Engineer: The target is ClpS, the bacterial adapter protein of the ATP-dependent Clp protease. Its site is a helical surface bordered by an acidic loop, and the binder is an antibody Fv, numbered sequentially along each chain.

Target: MSNNILRQPQLQVETEELKRLRARLLPPYRVILYDDDYNEMNYVVFVLLHCINNLSQAEAERIMLTAHLTGSAIAAVCPKETAEFYQERLLSYGLTATIEPE

Starting design: VH: EVQLVQSGAEVKKPGASVKVSCKASGYTFTFHLMHWVRQAPGQGLEWIGYIYPVSGITTYRRKFQGRVTMTADTSTSTVYMELSSLRSEDTAVYYCARSDFGKGSGNPMDYWGQGTLVTVSS VL: DVQVTQSPSSLSASVGDRVTITCRSSQSLTYRNGKDRLSWYLHKPGKAPQLLIYEASSRESGVPDRFSGSGSGTDFTLTISSLQPEDFATYYCQQSLGLLWTFGQGTKVEIK

Here is the predicted structure of the unmutated complex.
């Protein structure tokens, strides 16, 4: 029953300042894939394609190759909850993954 | 058994491009990189970059970014390196070399082509 | 970028001498699996480079056992236990830890 116009939120129009504040409070997370000696490279590519939404074949191959050559690769940058989900899926397929704030 | 056979020597003028080929035999491209390495007169070995021929993914040393293009034709087992906007300091012997993902950590370059002399002179 | 620096730049030695060449990296080359991503190559004028050692200490097939590699982390050594006339060459270390690979500047070994 409150007709308190002063308490109603404005229609959201996201300014650059509000975007910067949101980024500081809710930063995106990196999903980090690590190289291992146990899994064949084509299996790693398959798991990436299966577990991470919207990866192309070429992107998955680049992630796998980067991990093989350098030790690790960024597999995704996404909201924290999605990153946790991706990490759990990668781990369940036998790959090694961590997440960290960007 | 593994052989890498490169195209013949080239003489070019400054500003031109050169395309060197490397034909592989005795293995398949799966899980191998093809590197390009050069040696200018009086200088040491200089790594240029690699291509993963199966997918065409490349990595180039920053110095060559924008001037080098590596491509592969898997049907002929041939890798190409094209270097554009040639300068006199690009005069060198250019080598292709493979590395095998399964050969130890660090993927050493275990087989090399015979080298291709590229001379850039006015 | 990871840089590797060799010492000495050149040396002269007699047949039968023990020769050591060092390679220092600007950062550790030890990979997640505990092995170092450091290789050694031999290069003679007019010939393609030849792989001698990989993983810092693994000798390539067909390489004589007078060649050995040692070290870990940032400091590595190539040793030729008894120099032969055919060992006149320039030797290079090479790191492959990251996406951007680098060679050392080379060590020229001259036979007296």
């Amino acid at each position: 029953m409150s007709n308190n116009i002063l308490r109603q939120p404005q229609l959201q129009v996201e300014t650059e300042e509000l975007k910067r504040l949101r980024a500081r409070l809710l930063p995106p997370y990196r999903v980090i894939l690590y190289d291992d000696d146990y899994n064949e490279m084509n299996y790693v590519v398959f798991v990436l394609l299966h577990c991470i939404n919207n990866l192309s074949q070429a992107e998955a191959e680049r992630i796998m190759l980067t991990a093989h050559l350098t030790g690790s690769a960024i597999a995704a940058v996404c909201p924290k909850e999605t990153a946790e989900f991706y990490q759990e899926r990668l781990l369940s397929y036998g790959l090694t993954a961590t997440i960290e704030p960007e | 058994e593994v052989q890498l056979v490169q195209s013949g020597a080239e003489v070019k003028k400054p500003g031109a491009s050169v395309k060197v080929s490397c034909k592989a035999s005795g293995y398949t491209f799966t899980f191998h990189l093809m590197h390009w390495v050069r040696q200018a007169p009086g200088q040491g070995l200089e790594w240029i970059g690699y291509i993963y021929p199966v997918s065409g993914i490349t990595t180039y040393r920053r110095k060559f970014q924008g001037r080098v293009t590596m491509t592969a034709d898997t049907s002929t087992s041939t890798v190409y390196m094209e270097l554009s906007s040639l300068r006199s300091e690009d005069t060198a012997v250019y080598y292709c070399a493979r590395s095998d993902f399964g050969k130890g950590s660090g993927n050493p370059m275990d087989y090399w082509g015979q080298g291709t002399l590229v001379t850039v002179s006015s | 970028d990871v840089q590797v620096t060799q010492s000495p730049s050149s040396l002269s030695a007699s047949v039968g001498d023990r020769v050591t060449i060092t390679c220092r990296s600007s950062q550790s080359l030890t990979y997640r699996n505990g092995k170092d991503r450091l290789s050694w190559y031999l290069h003679k004028p007019g010939k393609a480079p030849q792989l001698l050692i990989y993983e810092a200490s693994s000798r390539e097939s067909g390489v004589p056992d007078r060649f050995s590699g040692s070290g870990s982390g940032t400091d590595f050594t190539l040793t030729i236990s008894s120099l032969q006339p055919e060992d006149f060459a320039t030797y290079y270390c090479q790191q492959s830890l990251g996406l951007l690979w680098t060679f050392g500047q080379g060590t020229k070994v001259e036979i007296k």

Analyst: All structures and outcomes here come from computation rather than measurement. At the start, VH covers target Met41 and the helix from Glu61 to Leu69, while VL meets that helix's end and target Asp35.

Engineer: What does VH Phe101Leu do in CDR-H3?

Analyst: It ranks better and becomes the incumbent. Leucine keeps phenylalanine's contacts with target Met41, Leu65 and His68, and adds a backbone hydrogen bond to His68. VH Lys103 gains a salt bridge to target Asp35 and contacts with Asp36 and Asp37, though VL Arg37 loses a bond to target Leu69. The smaller side chain may let the loop settle more favorably.

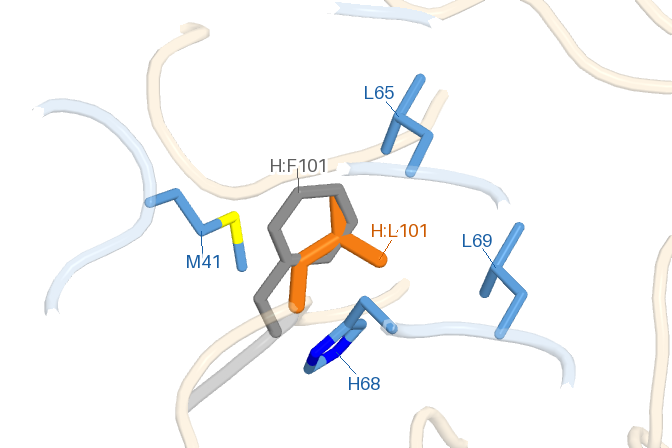
VH Phe101Leu, with the old side chain gray, the new one orange, and target Met41, Leu65, His68 and Leu69 blue. In every panel, a dashed line is a polar contact in that particular model; the text counts only contacts that most of the models share.

Engineer: And VH Leu101His + Gly102Thr on top of that?

Analyst: Computed binding goes up, making this the incumbent. VH His101 gives up target Leu65 but stays against Met41 and hydrogen-bonds to His68 through its side chain. Threonine makes no lasting contact where glycine only grazed the target. VH Tyr52 replaces VH Phe31 against target Met41, and VH Lys103 gains a bond to the backbone of target Asn39. This comparison alone cannot divide the credit.

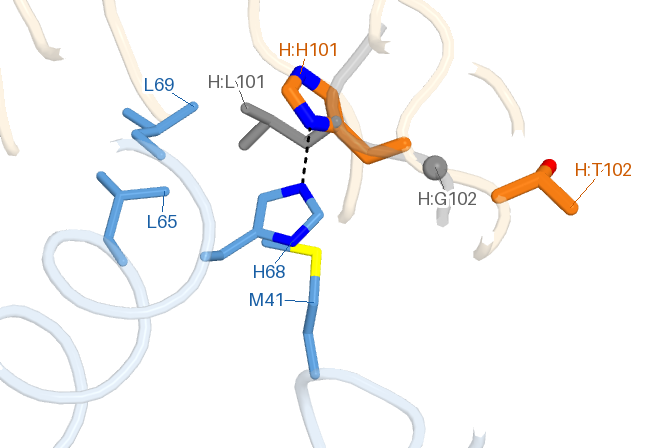
VH Leu101His + Gly102Thr beside target Met41, Leu65, His68 and Leu69.

Engineer: What about VH His101Leu, keeping the threonine?

Analyst: That ranks worse, so histidine stays. Both residues lie against target Met41 and His68, but leucine can hydrogen-bond only through its backbone. Histidine's polar ring seems useful in this setting.

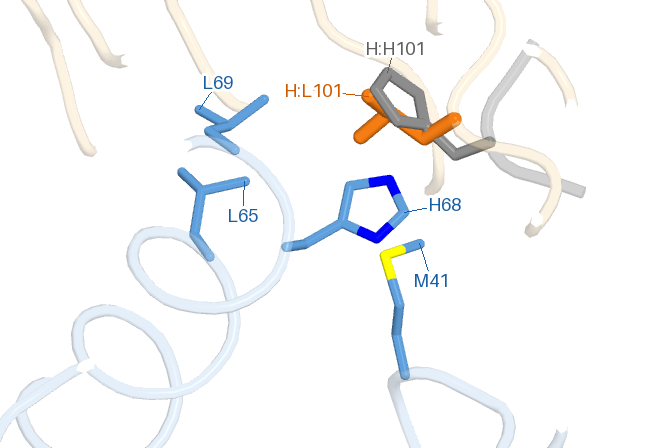
VH His101Leu with target Met41, Leu65, His68 and Leu69.

Engineer: How does VH Ile57Phe + VL Arg37Tyr fare?

Analyst: It ranks far worse. In CDR-H2, isoleucine rests on target Glu61, Arg62 and Leu65, while the CDR-L1 arginine skims His68 and Leu69. Aromatic rings might crowd the helix, but the mutant cannot be placed reliably, so its contacts are unknown.

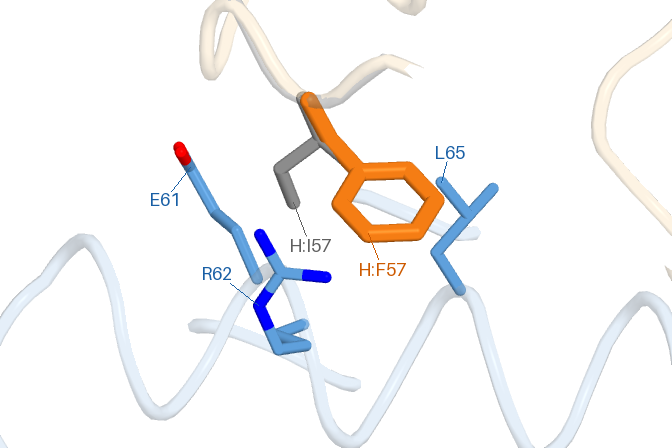
VH Ile57Phe laid onto the earlier design's pose, near target Glu61, Arg62 and Leu65.

Engineer: What comes of VH Tyr50Phe + Val54Gly + Asn107Tyr?

Analyst: Computed binding drops steeply. In the incumbent, VH Tyr50 lies against target Leu69, VH Val54 brushes Glu61, and VH Asn107 brushes His68 and Leu69. The mutations remove a hydroxyl, add flexibility and add bulk, respectively. With no trustworthy model of the complex, none can be singled out.

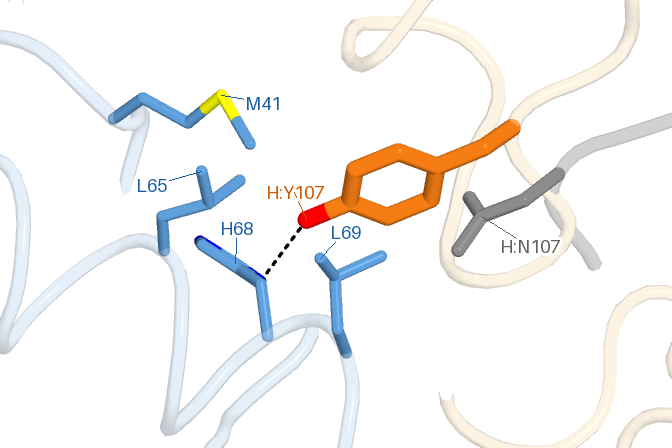
VH Asn107Tyr near target Met41, Leu65, His68 and Leu69.

Engineer: And VH Lys103Arg + VH Asn107Ser + VL Ser96Asn?

Analyst: The combination is predicted to be very harmful. Lysine pairs with target Asp35 and bonds to the backbones of Asp36 and Asn39, whereas arginine merely grazes Asp37. Positive charge alone apparently does not secure that loop. Neither VH Ser107 nor VL position 96 in CDR-L3 holds a target contact, though either could act indirectly.

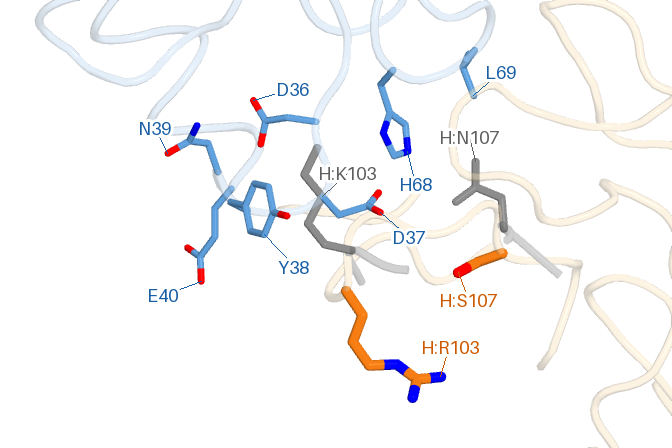
VH Lys103Arg + Asn107Ser with target Asp36 through Glu40, His68 and Leu69.

Engineer: What happens with VH His101Phe?

Analyst: Computed binding goes down sharply. Phenylalanine keeps target Met41 and His68 and reaches Leu65, but the hydrogen bond to His68 disappears, and VH Tyr52 leaves Met41. That bond probably matters more than the extra nonpolar contact.

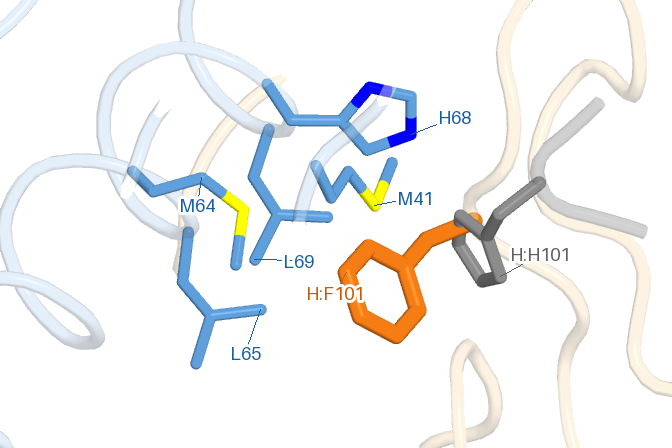
VH His101Phe among target Met41, Met64, Leu65, His68 and Leu69.

Engineer: And VH Thr102Gly?

Analyst: This mutant ranks far worse. Neither residue steadily touches the target, yet neighboring VH Lys103 loses its bonds to target Asp35, Asp36 and Asn39. Branched threonine may restrain the loop and aim the lysine. The need seems to depend on context, since the salt bridge does form with glycine when VH position 101 is leucine.

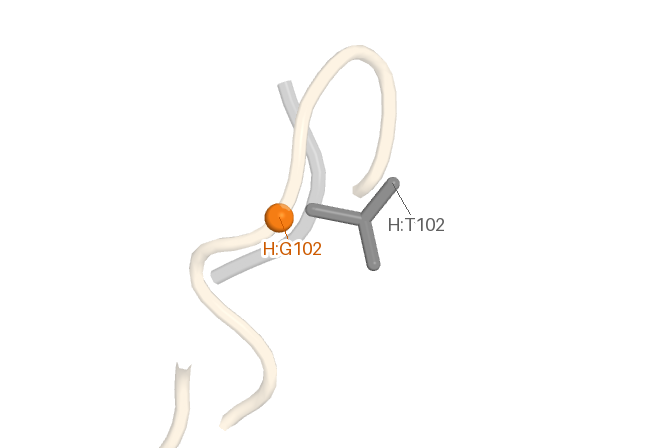
VH Thr102Gly, with no target residue close enough to draw.

Engineer: What about VH His101Leu + Lys103Phe?

Analyst: It is predicted to be strongly harmful, and no dependable binding arrangement emerges. Histidine's side-chain bond to target His68 becomes impossible, and phenylalanine cannot pair with target Asp35. Leucine alone costs less, which suggests that replacing lysine adds to the damage.

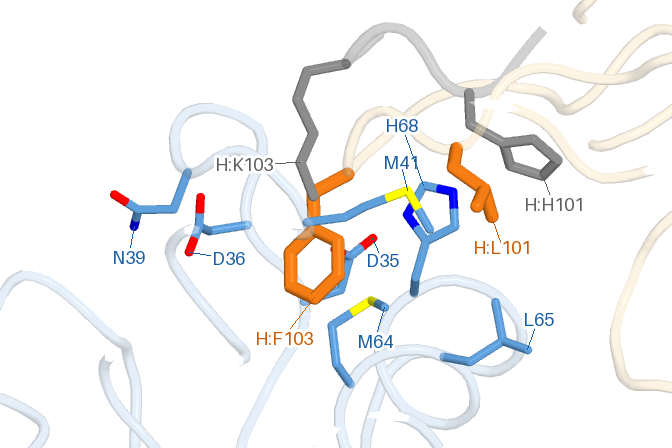
VH His101Leu + Lys103Phe overlaid on the earlier pose, with target Asp35, Asp36, Asn39, Met41 and His68.

Engineer: How does VH Leu33Gln + Val54Ser compare?

Analyst: It ranks far below the incumbent. VH Leu33 in CDR-H1 covers target Leu65 and Leu69, while the valine hardly reaches Glu61. Polar glutamine plausibly suits those two leucines poorly, but the mutant's placement is too uncertain to show it.

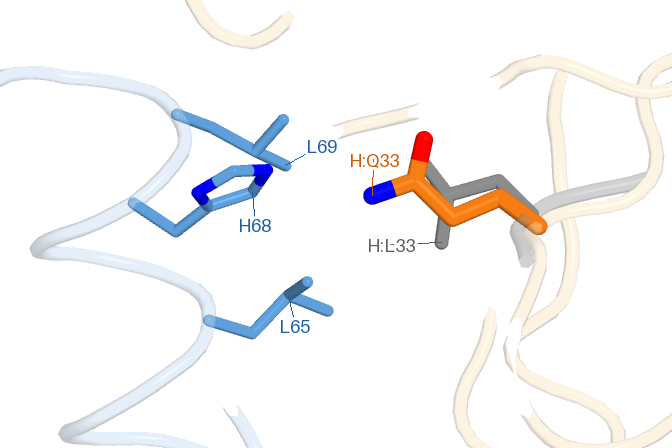
VH Leu33Gln superimposed on the earlier pose, by target Leu65, His68 and Leu69.

Engineer: And VH Ile57Tyr + VL Tyr31Thr?

Analyst: Computed binding falls a long way, with no reliable structure for the complex. VL Tyr31 in CDR-L1 hydrogen-bonds to target Asp35 and the backbones of Ala67, His68 and Gly71. Threonine is probably too short to span them, although the bulkier replacement for VH Ile57 could also disturb packing on the helix.

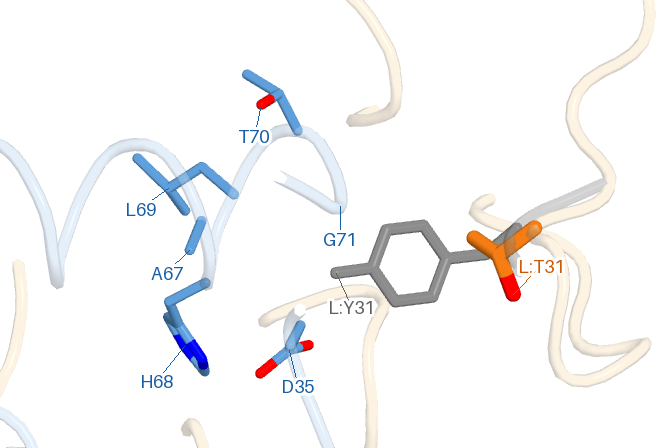
VL Tyr31Thr laid onto the earlier pose, with target Asp35 and Ala67 through Gly71.

Engineer: What does VH Val54Ser + VH His101Leu + VL Glu60Ala do?

Analyst: It ranks better, and all three mutations enter the incumbent. VH Ser54 hydrogen-bonds to target Glu61, which valine only brushed, and VH Ser55 now bonds there too. VH Leu101 keeps target Met41 and His68, bonding to the latter through its backbone, while VH Tyr52 loses Met41. VL Arg32 gains contact with target Asp35. Since leucine alone ranks worse, the Glu61 bonds are a plausible source of the gain. VL position 60 in CDR-L2 has no steady contact either way, but its contribution is not isolated.

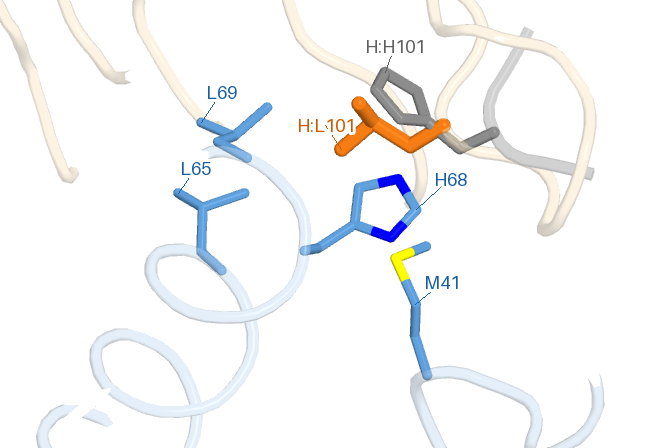
VH His101Leu beside target Met41, Leu65, His68 and Leu69.

Engineer: From there, what about VH Asn107Thr + VL Arg37Val?

Analyst: The pair is predicted to be very harmful. In this incumbent VH Asn107 hydrogen-bonds to target His68, which threonine scarcely reaches, and valine loses arginine's light touch on His68 and Leu69. VH Lys103 also lets go of its bonds to target Asp35 and Asp36, and VH Ser54 of its bond to Glu61. New packing on target Met41 and Leu65 evidently does not compensate.

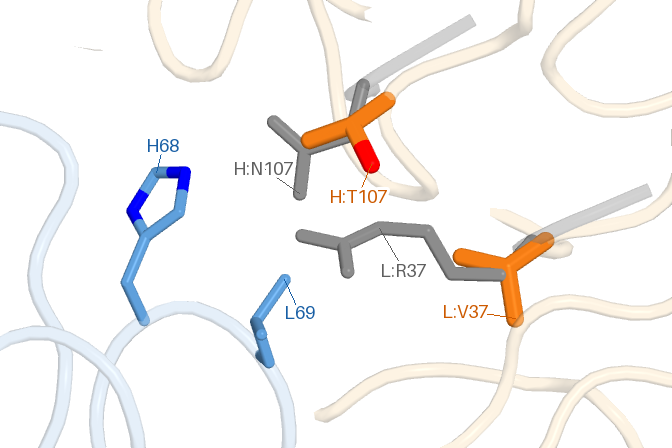
VH Asn107Thr + VL Arg37Val near target His68 and Leu69.

Engineer: And VH Ile57His?

Analyst: Computed binding goes down. Isoleucine rests against target Glu61 and Arg62, while histidine shifts to Ala58 and Arg62, hydrogen-bonding to both. VH Ser55 loses its bond to target Glu61, and VL Arg32 its packing on Asp35. The new bonds may not repay those losses.

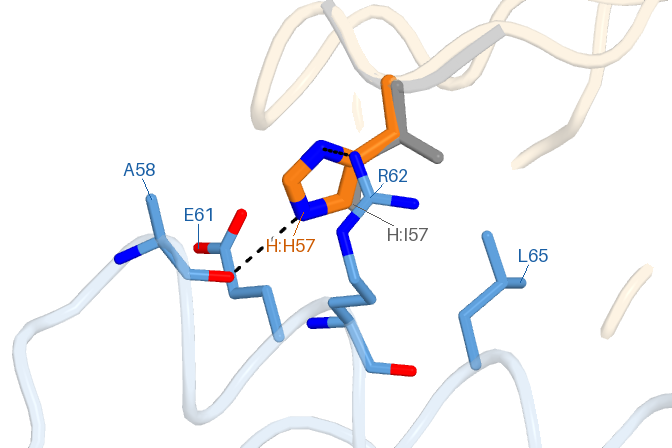
VH Ile57His with target Ala58, Glu61, Arg62 and Leu65.

Engineer: How does VL Arg37Asn fare?

Analyst: It ranks far worse. Arginine only skims target His68 and Leu69, asparagine holds no contact, and VL Arg32 stops packing against target Asp35. These small changes do not explain so large a drop.

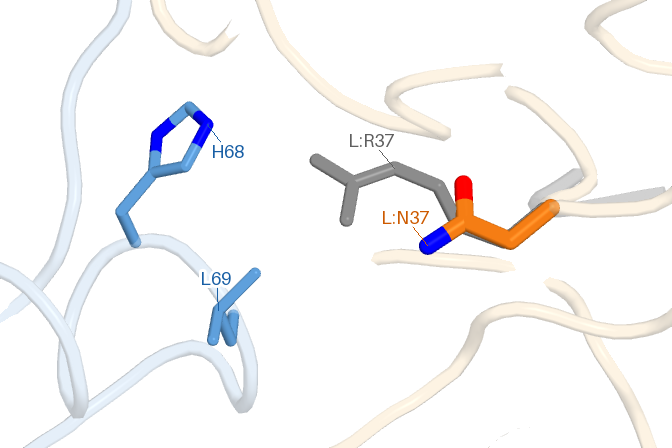
VL Arg37Asn near target His68 and Leu69.

Engineer: Which design is best overall?

Analyst: The one carrying VH Val54Ser + VH Phe101Leu + VH Gly102Thr + VL Glu60Ala. It ranks far better than the start, and its interface is confidently predicted.

Final design: VH: EVQLVQSGAEVKKPGASVKVSCKASGYTFTFHLMHWVRQAPGQGLEWIGYIYPSSGITTYRRKFQGRVTMTADTSTSTVYMELSSLRSEDTAVYYCARSDLTKGSGNPMDYWGQGTLVTVSS VL: DVQVTQSPSSLSASVGDRVTITCRSSQSLTYRNGKDRLSWYLHKPGKAPQLLIYEASSRASGVPDRFSGSGSGTDFTLTISSLQPEDFATYYCQQSLGLLWTFGQGTKVEIK

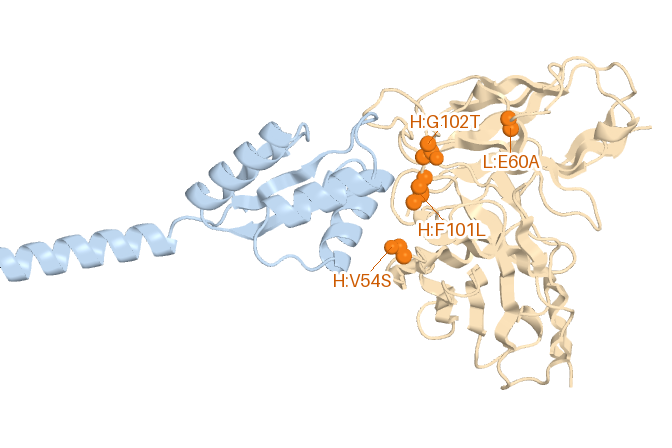
The whole final complex, with the target pale blue, the binder pale orange, and side chains that differ from the start as orange spheres.

Engineer: What does this target want from a binder?

Analyst: The predictions favor a nonpolar center ringed by well-placed polar groups. VH Leu33, VH Tyr50 and VL Leu99 cover the patch around target Leu65 and Leu69. At VH 101, leucine or histidine is preferred to phenylalanine, as each touches target Met41 while allowing a hydrogen bond to His68.

At the rim, they favor VH Lys103 facing the acidic loop, with threonine beside it, and VL Tyr31 linking target Asp35 to the helix end. Small hydroxyl side chains at VH 54 and 55 appear to suit target Glu61.

They also favor keeping VH Ile57 and VL Arg37. Replacing VH Leu33, VH Lys103, VH Asn107 or VL Tyr31 looks best avoided, though that evidence comes only from combined mutations.